A minibinder for a DjlA co-chaperone domain

The target was the co-chaperone DjlA N-terminal domain-containing protein from Bacteroidota, possibly a single domain of it: MTSEEKKAYLLIKSVIFHYHGLDEDEQAILDETATNIDGHSELEWATQFIAEDYVNAFDNAKKYLSEVMLEFPAETRLKYITLAWDANNRKGYISEMEATAMLKLASTLGIQGDFLSYIKSTN

The starting design was a helical minibinder of 66 residues: SPDVAAFLAAIPDAPSTPEEIRQFRREMEEEADDVREAIGEEDSEEDRNYLRFLERVIAALDERLQ

This is the structural model for those sequences.
């Protein structure tokens, strides 16, 4: 993964987890992800990205991800979105607002239909 | 709509009481209104697809309230 890919992926996971406040289980998932992809500096960057404007963090992240991730193949965009979706399964549930935020992000990235197909296939 | 059913089923903590369903419906209407405004400023196929899906979710929630 390039540093740009690591930033995008870690920002997706971070901003979704921060939607209702980051807890210890979510922090552990982020730290494990960073370890697995050698992305601790990129996780630190994503943390600062959110902290700079906590109130608008999701809108700012959506704009950044749209500018960066539309350069990726659609398969890569879908991969990172579905990995973030599956992370919620590890914490035991997803809220209505987290699910809606993920769907909105998938739409912005032009992969809504593929994302819904993924959800359908995993139910 | 199979896509709507799958999306709602994927939310394990989904609203079950009429009050919870009405609250979720309000949130979906607010989101749909935001998308309609965005389409009015700059139309896109992605936003139209998202709006169509949100409208189907709202319709599904209305059926559960009846």
């Amino acid at each position: 993964m390039t540093s740009e890919e690591k930033k995008a992926y870690l920002l997706i996971k971070s901003v979704i987890f921060h939607y209702h406040g980051l807890d210890e289980d979510e922090q552990a998932i982020l730290d494990e992800t960073a370890t697995n992809i050698d992305g601790h500096s990129e996780l630190e960057w994503a943390t600062q990205f959110i902290a700079e404007d906590y109130v608008n963090a999701f809108d700012n992240a959506k704009k950044y991800l749209s500018e960066v991730m539309l350069e990726f193949p659609a398969e890569t965009r879908l991969k990172y979105i579905t990995l973030a979706w599956d992370a919620n399964n590890r914490k035991g549930y997803i809220s209505e607002m987290e699910a809606t935020a993920m769907l909105k992000l998938a739409s912005t990235l032009g992969i809504q239909g593929d994302f819904l197909s993924y959800i359908k296939s995993t139910n | 709509s199979p896509d709507v059913a799958a999306f709602l089923a994927a939310i394990p903590d989904a609203p079950s009481t009429p009050e919870e369903i009405r609250q979720f419906r309000r949130e979906m209407e607010e989101e749909a209104d935001d998308v309609r405004e965005a389409i009015g400023e700059e139309d896109s196929e992605e936003d139209r697809n998202y709006l169509r899906f949100l409208e189907r979710v709202i319709a599904a929630l209305d059926e559960r309230l009846q």

The site combined the target's helical residues Trp85, Glu96, Met97, Ala99, Thr100, Leu103, Lys104, Ser107, Gln112, Leu116 and Lys120 with loop residues such as Tyr93 and Asn123. Much of it was hydrophobic, but it carried charges of both signs. All structures and binding effects described here were predicted by computation, and none was measured in a laboratory. Each trial edited the best design up to that point, called the parent sequence, and every edit names a binder position.

Trial 1. When P15L was introduced into the starting design, predicted binding improved. Pro15, in the binder's second helix, had only grazed the target's Glu96, and leucine made no lasting contact. The binder shifted, however: Phe7 gained the target's Ile119, Ile11 gained Ile94 and Asp13 gained Tyr93, while contacts with Glu96, Ala99 and Leu116 were given up. The benefit was probably indirect, with the loss of a rigid proline letting the chain settle differently. P15L was carried forward.

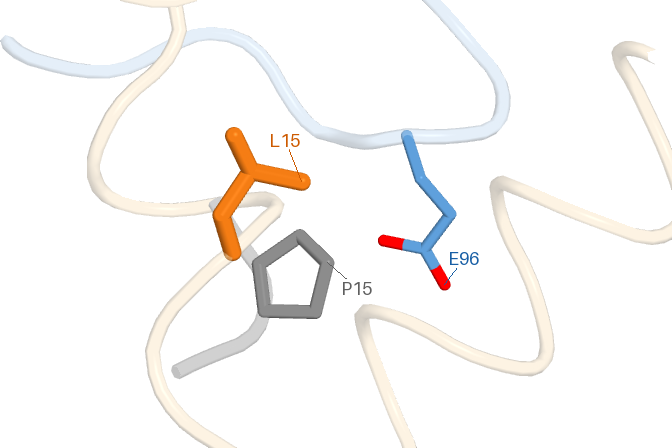
P15L is shown near target Glu96, with the old side chain gray, the new one orange and target residues blue. Here and below, any dashes link polar atoms that lie close in one sampled model; the text goes by what most predictions agree on, which may be fewer bonds.

Trial 2. Carrying E31R, the binder was predicted to attach far less firmly. Glu31, in the third helix, had rested against the target's Lys104, and the arginine variant had no reliable binding arrangement. Placing a positive charge beside that lysine was a likely cause. The edit was dropped.

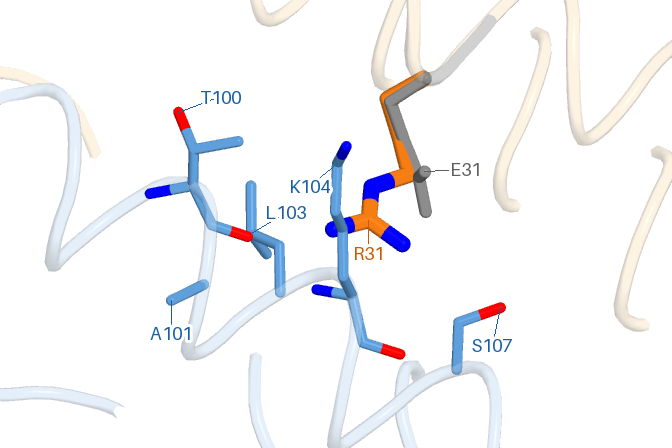
E31R is laid onto the parent's pose near target Leu103, Lys104 and Ser107.

Trial 3. With F24P in place, the modelled binder fell far short of the parent sequence. Phe24 had lain against the target's Glu96, but the variant could not be placed with confidence. Proline both removed the aromatic surface and took away a backbone hydrogen-bond donor in the third helix, and either could have mattered. It was not kept.

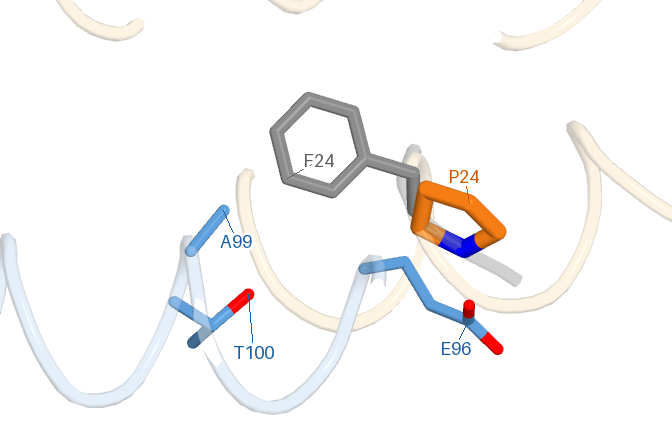
F24P is laid onto the parent's pose near target Glu96, Ala99 and Thr100.

Trial 4. The F7I variant's computed affinity was much lower than the parent's. Phe7, in the first helix, had touched the target's Leu103 and Ile119, and with isoleucine no dependable complex emerged. A shorter, branched side chain presumably could not cover the same hydrophobic patch. Phe7 stayed.

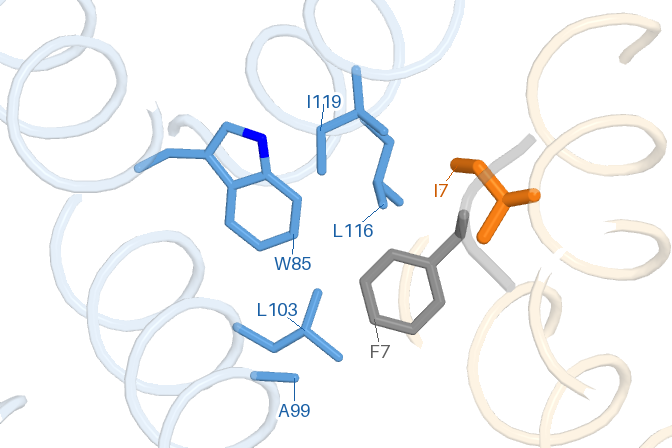
F7I is laid onto the parent's pose near target Trp85, Leu103 and Ile119.

Trial 5. Edited by A6G and E31D, the binder was expected to bind much less strongly, and its position became uncertain. Ala6 had met the target's Lys120 and hydrogen-bonded through its backbone to Asn123, while Glu31 had met Lys104. Glycine could have loosened the first helix, and aspartate kept the charge but had less reach. The blame could not be divided, and both edits were discarded.

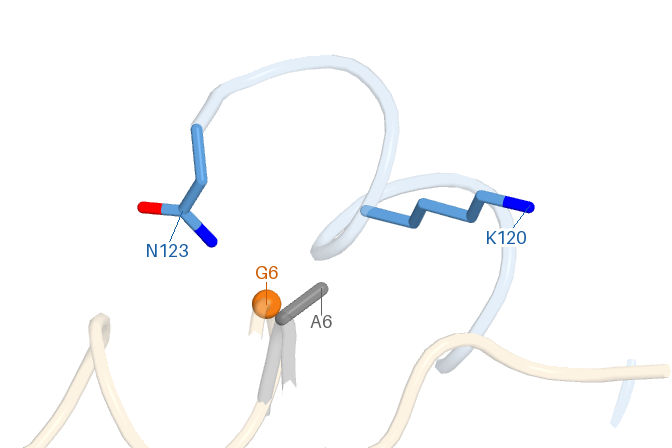
A6G is shown near target Lys120 and Asn123.

Trial 6. When D13E and M28K were introduced together, predicted binding declined sharply. The binder's Asp13 had touched the target's Tyr93, and Met28 had touched Thr100 and Leu103. No convincing arrangement remained. A charged lysine against a largely nonpolar surface seemed the harsher change, but neither edit was tested alone. The parent was retained.

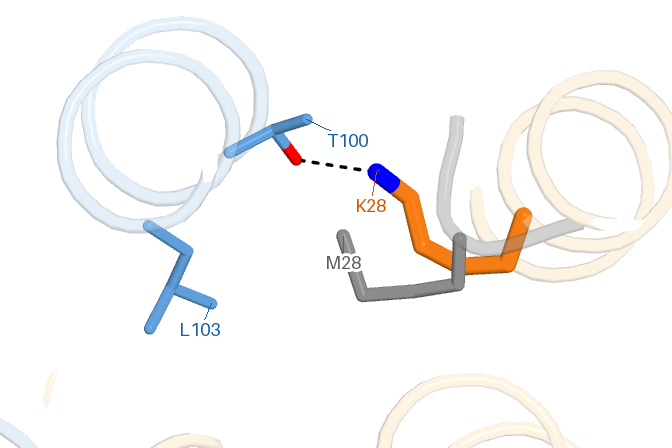
M28K is shown near target Thr100 and Leu103.

Trial 7. Carrying A14E and E31R, the binder attached far less firmly in the prediction, with no trustworthy placement. Ala14 had sat against the target's Ser95 and Glu96, where another acid might have been repelled, and Glu31 had sat against Lys104. Since E31R alone had already caused a large loss, little could be learned about A14E. Neither was kept.

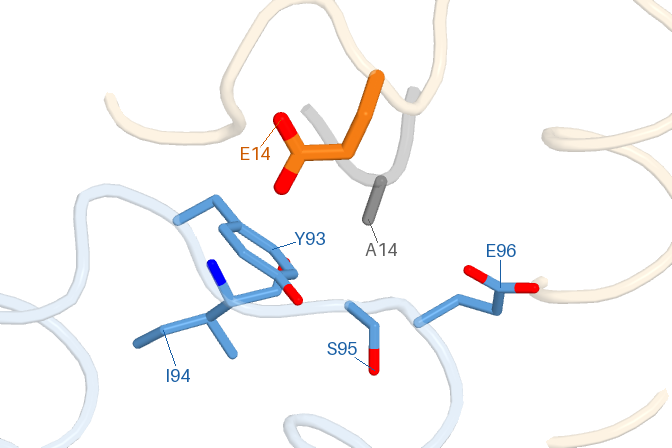
A14E is laid onto the parent's pose near target Tyr93, Ser95 and Glu96.

Trial 8. With M28F in place, the binder was predicted to underperform the parent by a wide margin. Met28 had fitted against the target's Thr100 and Leu103, whereas the variant could not be positioned reliably. Phenylalanine preserved hydrophobicity, so the trouble probably lay in fitting a broad, rigid ring into that space. The edit was rejected.

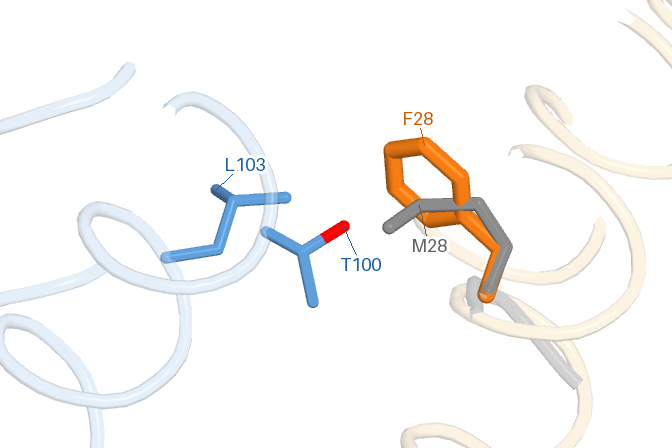
M28F is laid onto the parent's pose near target Thr100 and Leu103.

Trial 9. The F7L variant's predicted affinity was far below the parent's. As with isoleucine, no credible complex replaced the one in which Phe7 met the target's Leu103 and Ile119. Two aliphatic substitutes had now fared alike, suggesting that the patch needed the size or flat shape of the ring. Phe7 was again retained.

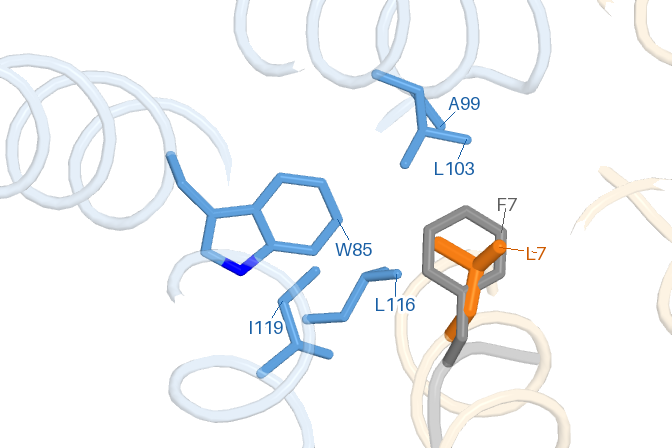
F7L is shown near target Leu103, Leu116 and Ile119.

Trial 10. Edited by E20R, the binder was expected to bind much more strongly. Glu20, in the third helix, had made no steady contact, whereas arginine formed a salt bridge with the target's Glu96. The edit apparently replaced a like charge near that acid with a complementary partner, outweighing a lost contact between the binder's Ala14 and the target's Ser95. E20R joined P15L in the parent sequence.

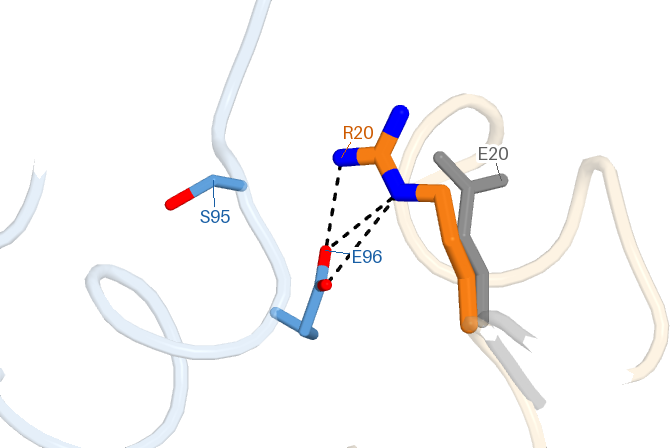
E20R is shown near target Ser95 and Glu96.

Trial 11. When F53M was introduced, predicted binding held about steady. Methionine touched the target's Leu103 and Leu116, just as Phe53 had from the fourth helix. Elsewhere the binder's first helix gained contacts while Ile11 and Glu27 lost some. A flexible hydrophobic chain seemed an adequate substitute for this ring, but with no clear gain it was not adopted.

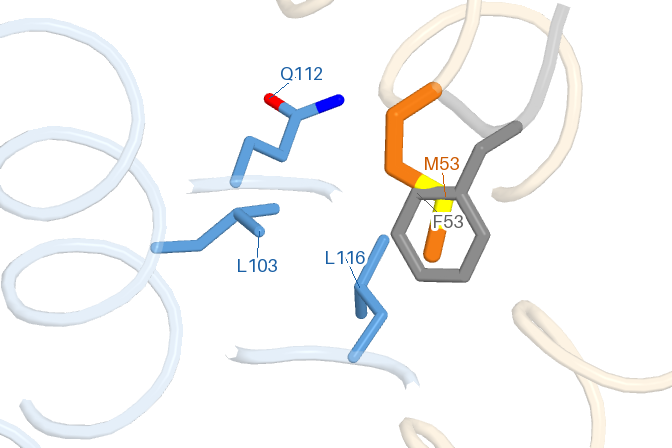
F53M is shown near target Leu103, Gln112 and Leu116.

Trial 12. Carrying F24H, the binder was predicted to attach far less firmly. Histidine still lay against the target's Glu96, as phenylalanine had, so the contacts did not explain the loss. The smaller, more polar ring may have been less suited to burial there. Phe24 stayed.

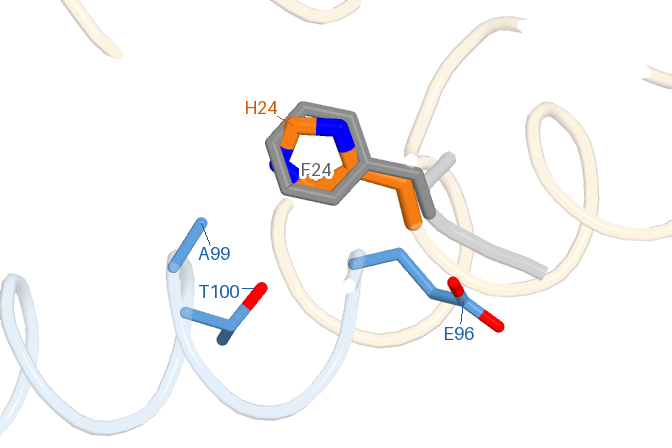
F24H is shown near target Glu96, Ala99 and Thr100.

Trial 13. With Q23F and E46R in place, the modelled binder roughly matched the parent. Gln23 had touched the target's Glu96, and phenylalanine reached Met97 as well. In the fourth helix, Arg46 settled against the target's Gln112, which Glu46 had only brushed. The binder's Phe24 gained Ala99, and Glu27 exchanged Met97 for a hydrogen bond to the target's Tyr19 and a salt bridge with Lys104. These additions brought no net advantage, and the pair was set aside.

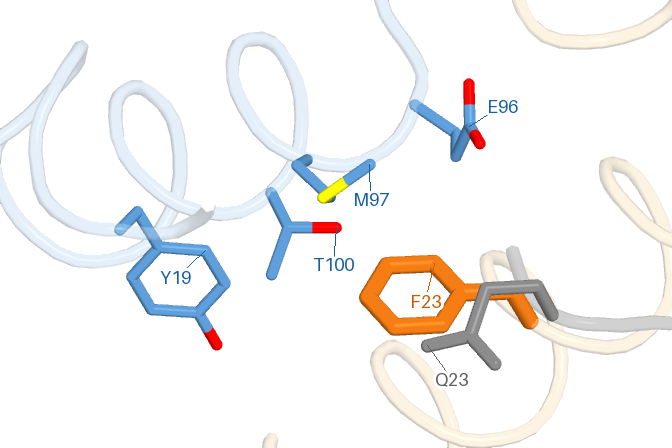
Q23F is shown near target Tyr19, Glu96 and Met97.

Trial 14. The R20H variant's computed affinity was about the same as the parent's. Histidine replaced arginine's salt bridge with a hydrogen bond to the target's Glu96 and also rested against it. A full positive charge therefore seemed dispensable, and the earlier gain may have come from exchanging an acid for a hydrogen-bond donor. Arg20 remained.

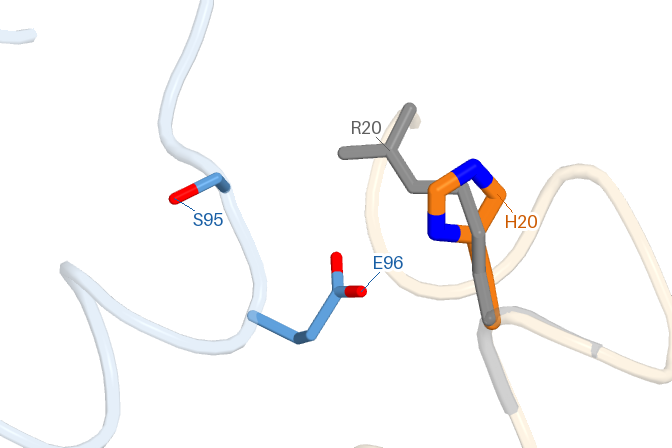
R20H is shown near target Ser95 and Glu96.

Trial 15. Edited by Q23F and M28L, the binder was expected to bind more strongly. Phe23 again added the target's Met97 to the Glu96 contact, Phe24 gained Ala99, and Glu27 left Met97. Leu28 only skimmed Thr100 and Leu103, which methionine had met more fully. Better hydrophobic coverage by Phe23 or an easier fit for leucine could have helped, but neither edit was isolated, and Q23F had brought no gain alongside E46R. Both were carried forward.

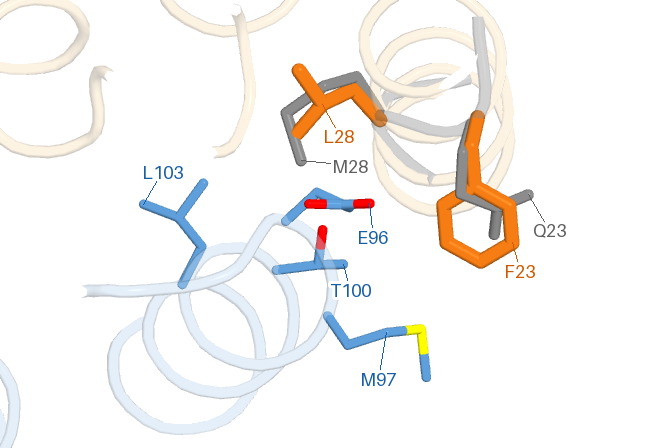
Q23F and M28L are shown near target Glu96, Met97, Thr100 and Leu103.

Trial 16. When A6R and A14L were introduced, predicted binding declined steeply and the binder's placement became doubtful. Ala6 had lain against the target's Lys120, with its backbone bonded to Asn123, and Ala14 had lain against Glu96. Both replacements could have crowded close contacts, and arginine might also have been repelled by Lys120. Their effects could not be separated, and both were dropped.

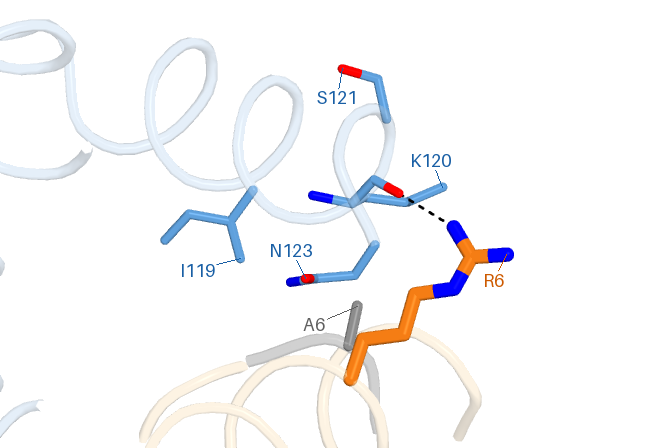
A6R is shown near target Ile119, Lys120 and Asn123.

Trial 17. Carrying E31G, the binder was predicted to attach far less firmly. Glycine lost the contact with the target's Lys104, and the binder's Tyr50 lost its hydrogen bond to the backbone of Leu103. New contacts from Asp3, Phe7 and Asp13, including a salt bridge from Asp3 to the target's Lys120, did not compensate. Since no opposing charge was added, glutamate itself appeared useful, although glycine could also have weakened the helix. Glu31 was retained.

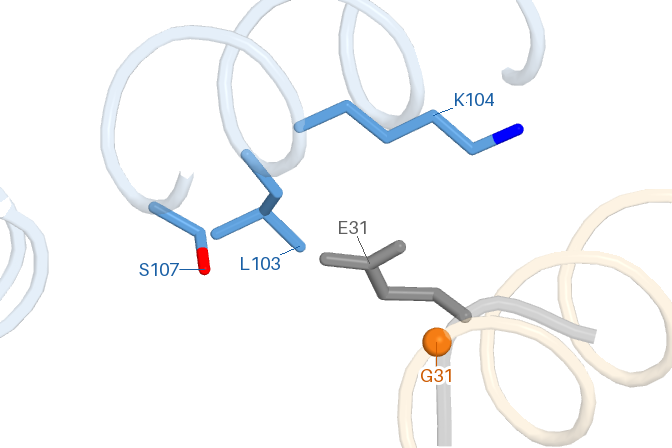
E31G is shown near target Leu103, Lys104 and Ser107.

The best design overall came from trial 15 and carried P15L, E20R, Q23F and M28L. Its interface was modelled with confidence, and its predicted binding was far better than that of the starting design.

The final sequence was: SPDVAAFLAAIPDALSTPERIRFFRRELEEEADDVREAIGEEDSEEDRNYLRFLERVIAALDERLQ

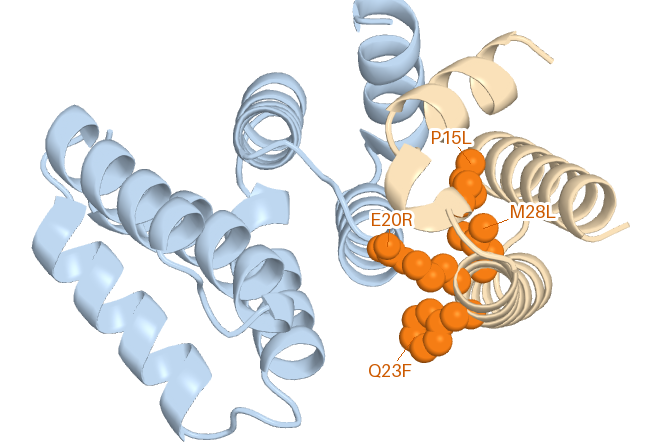
The final complex is shown with the target pale blue, the binder pale orange and the side chains that differ from the start as orange spheres.

The predictions favored a hydrophobic center bordered by suitable polar partners. Binder position 7 needed phenylalanine against the target's Leu103 and Ile119, as did position 24 against Glu96 and Ala99, whereas position 53 accepted phenylalanine or methionine against Leu103 and Leu116. At the charged residues, they favored arginine or histidine at binder position 20 for the target's Glu96, and glutamate at 31 for Lys104. Leu15 helped without a steady contact, and Phe23 and Leu28 helped as a pair. The binder's Ala10 and Ile11 against Trp85, and Tyr50 against Leu103, Ser107 and Gln112, also belonged to the interface but were never varied.

The predictions argued against aliphatic substitutes at binder position 7, proline or histidine at 24, an acid at 20, an aromatic ring at 28, and arginine or glycine at 31. More tentatively, because the evidence came from paired edits, they favored keeping the small alanines at 6 and 14 and avoiding lysine at 28.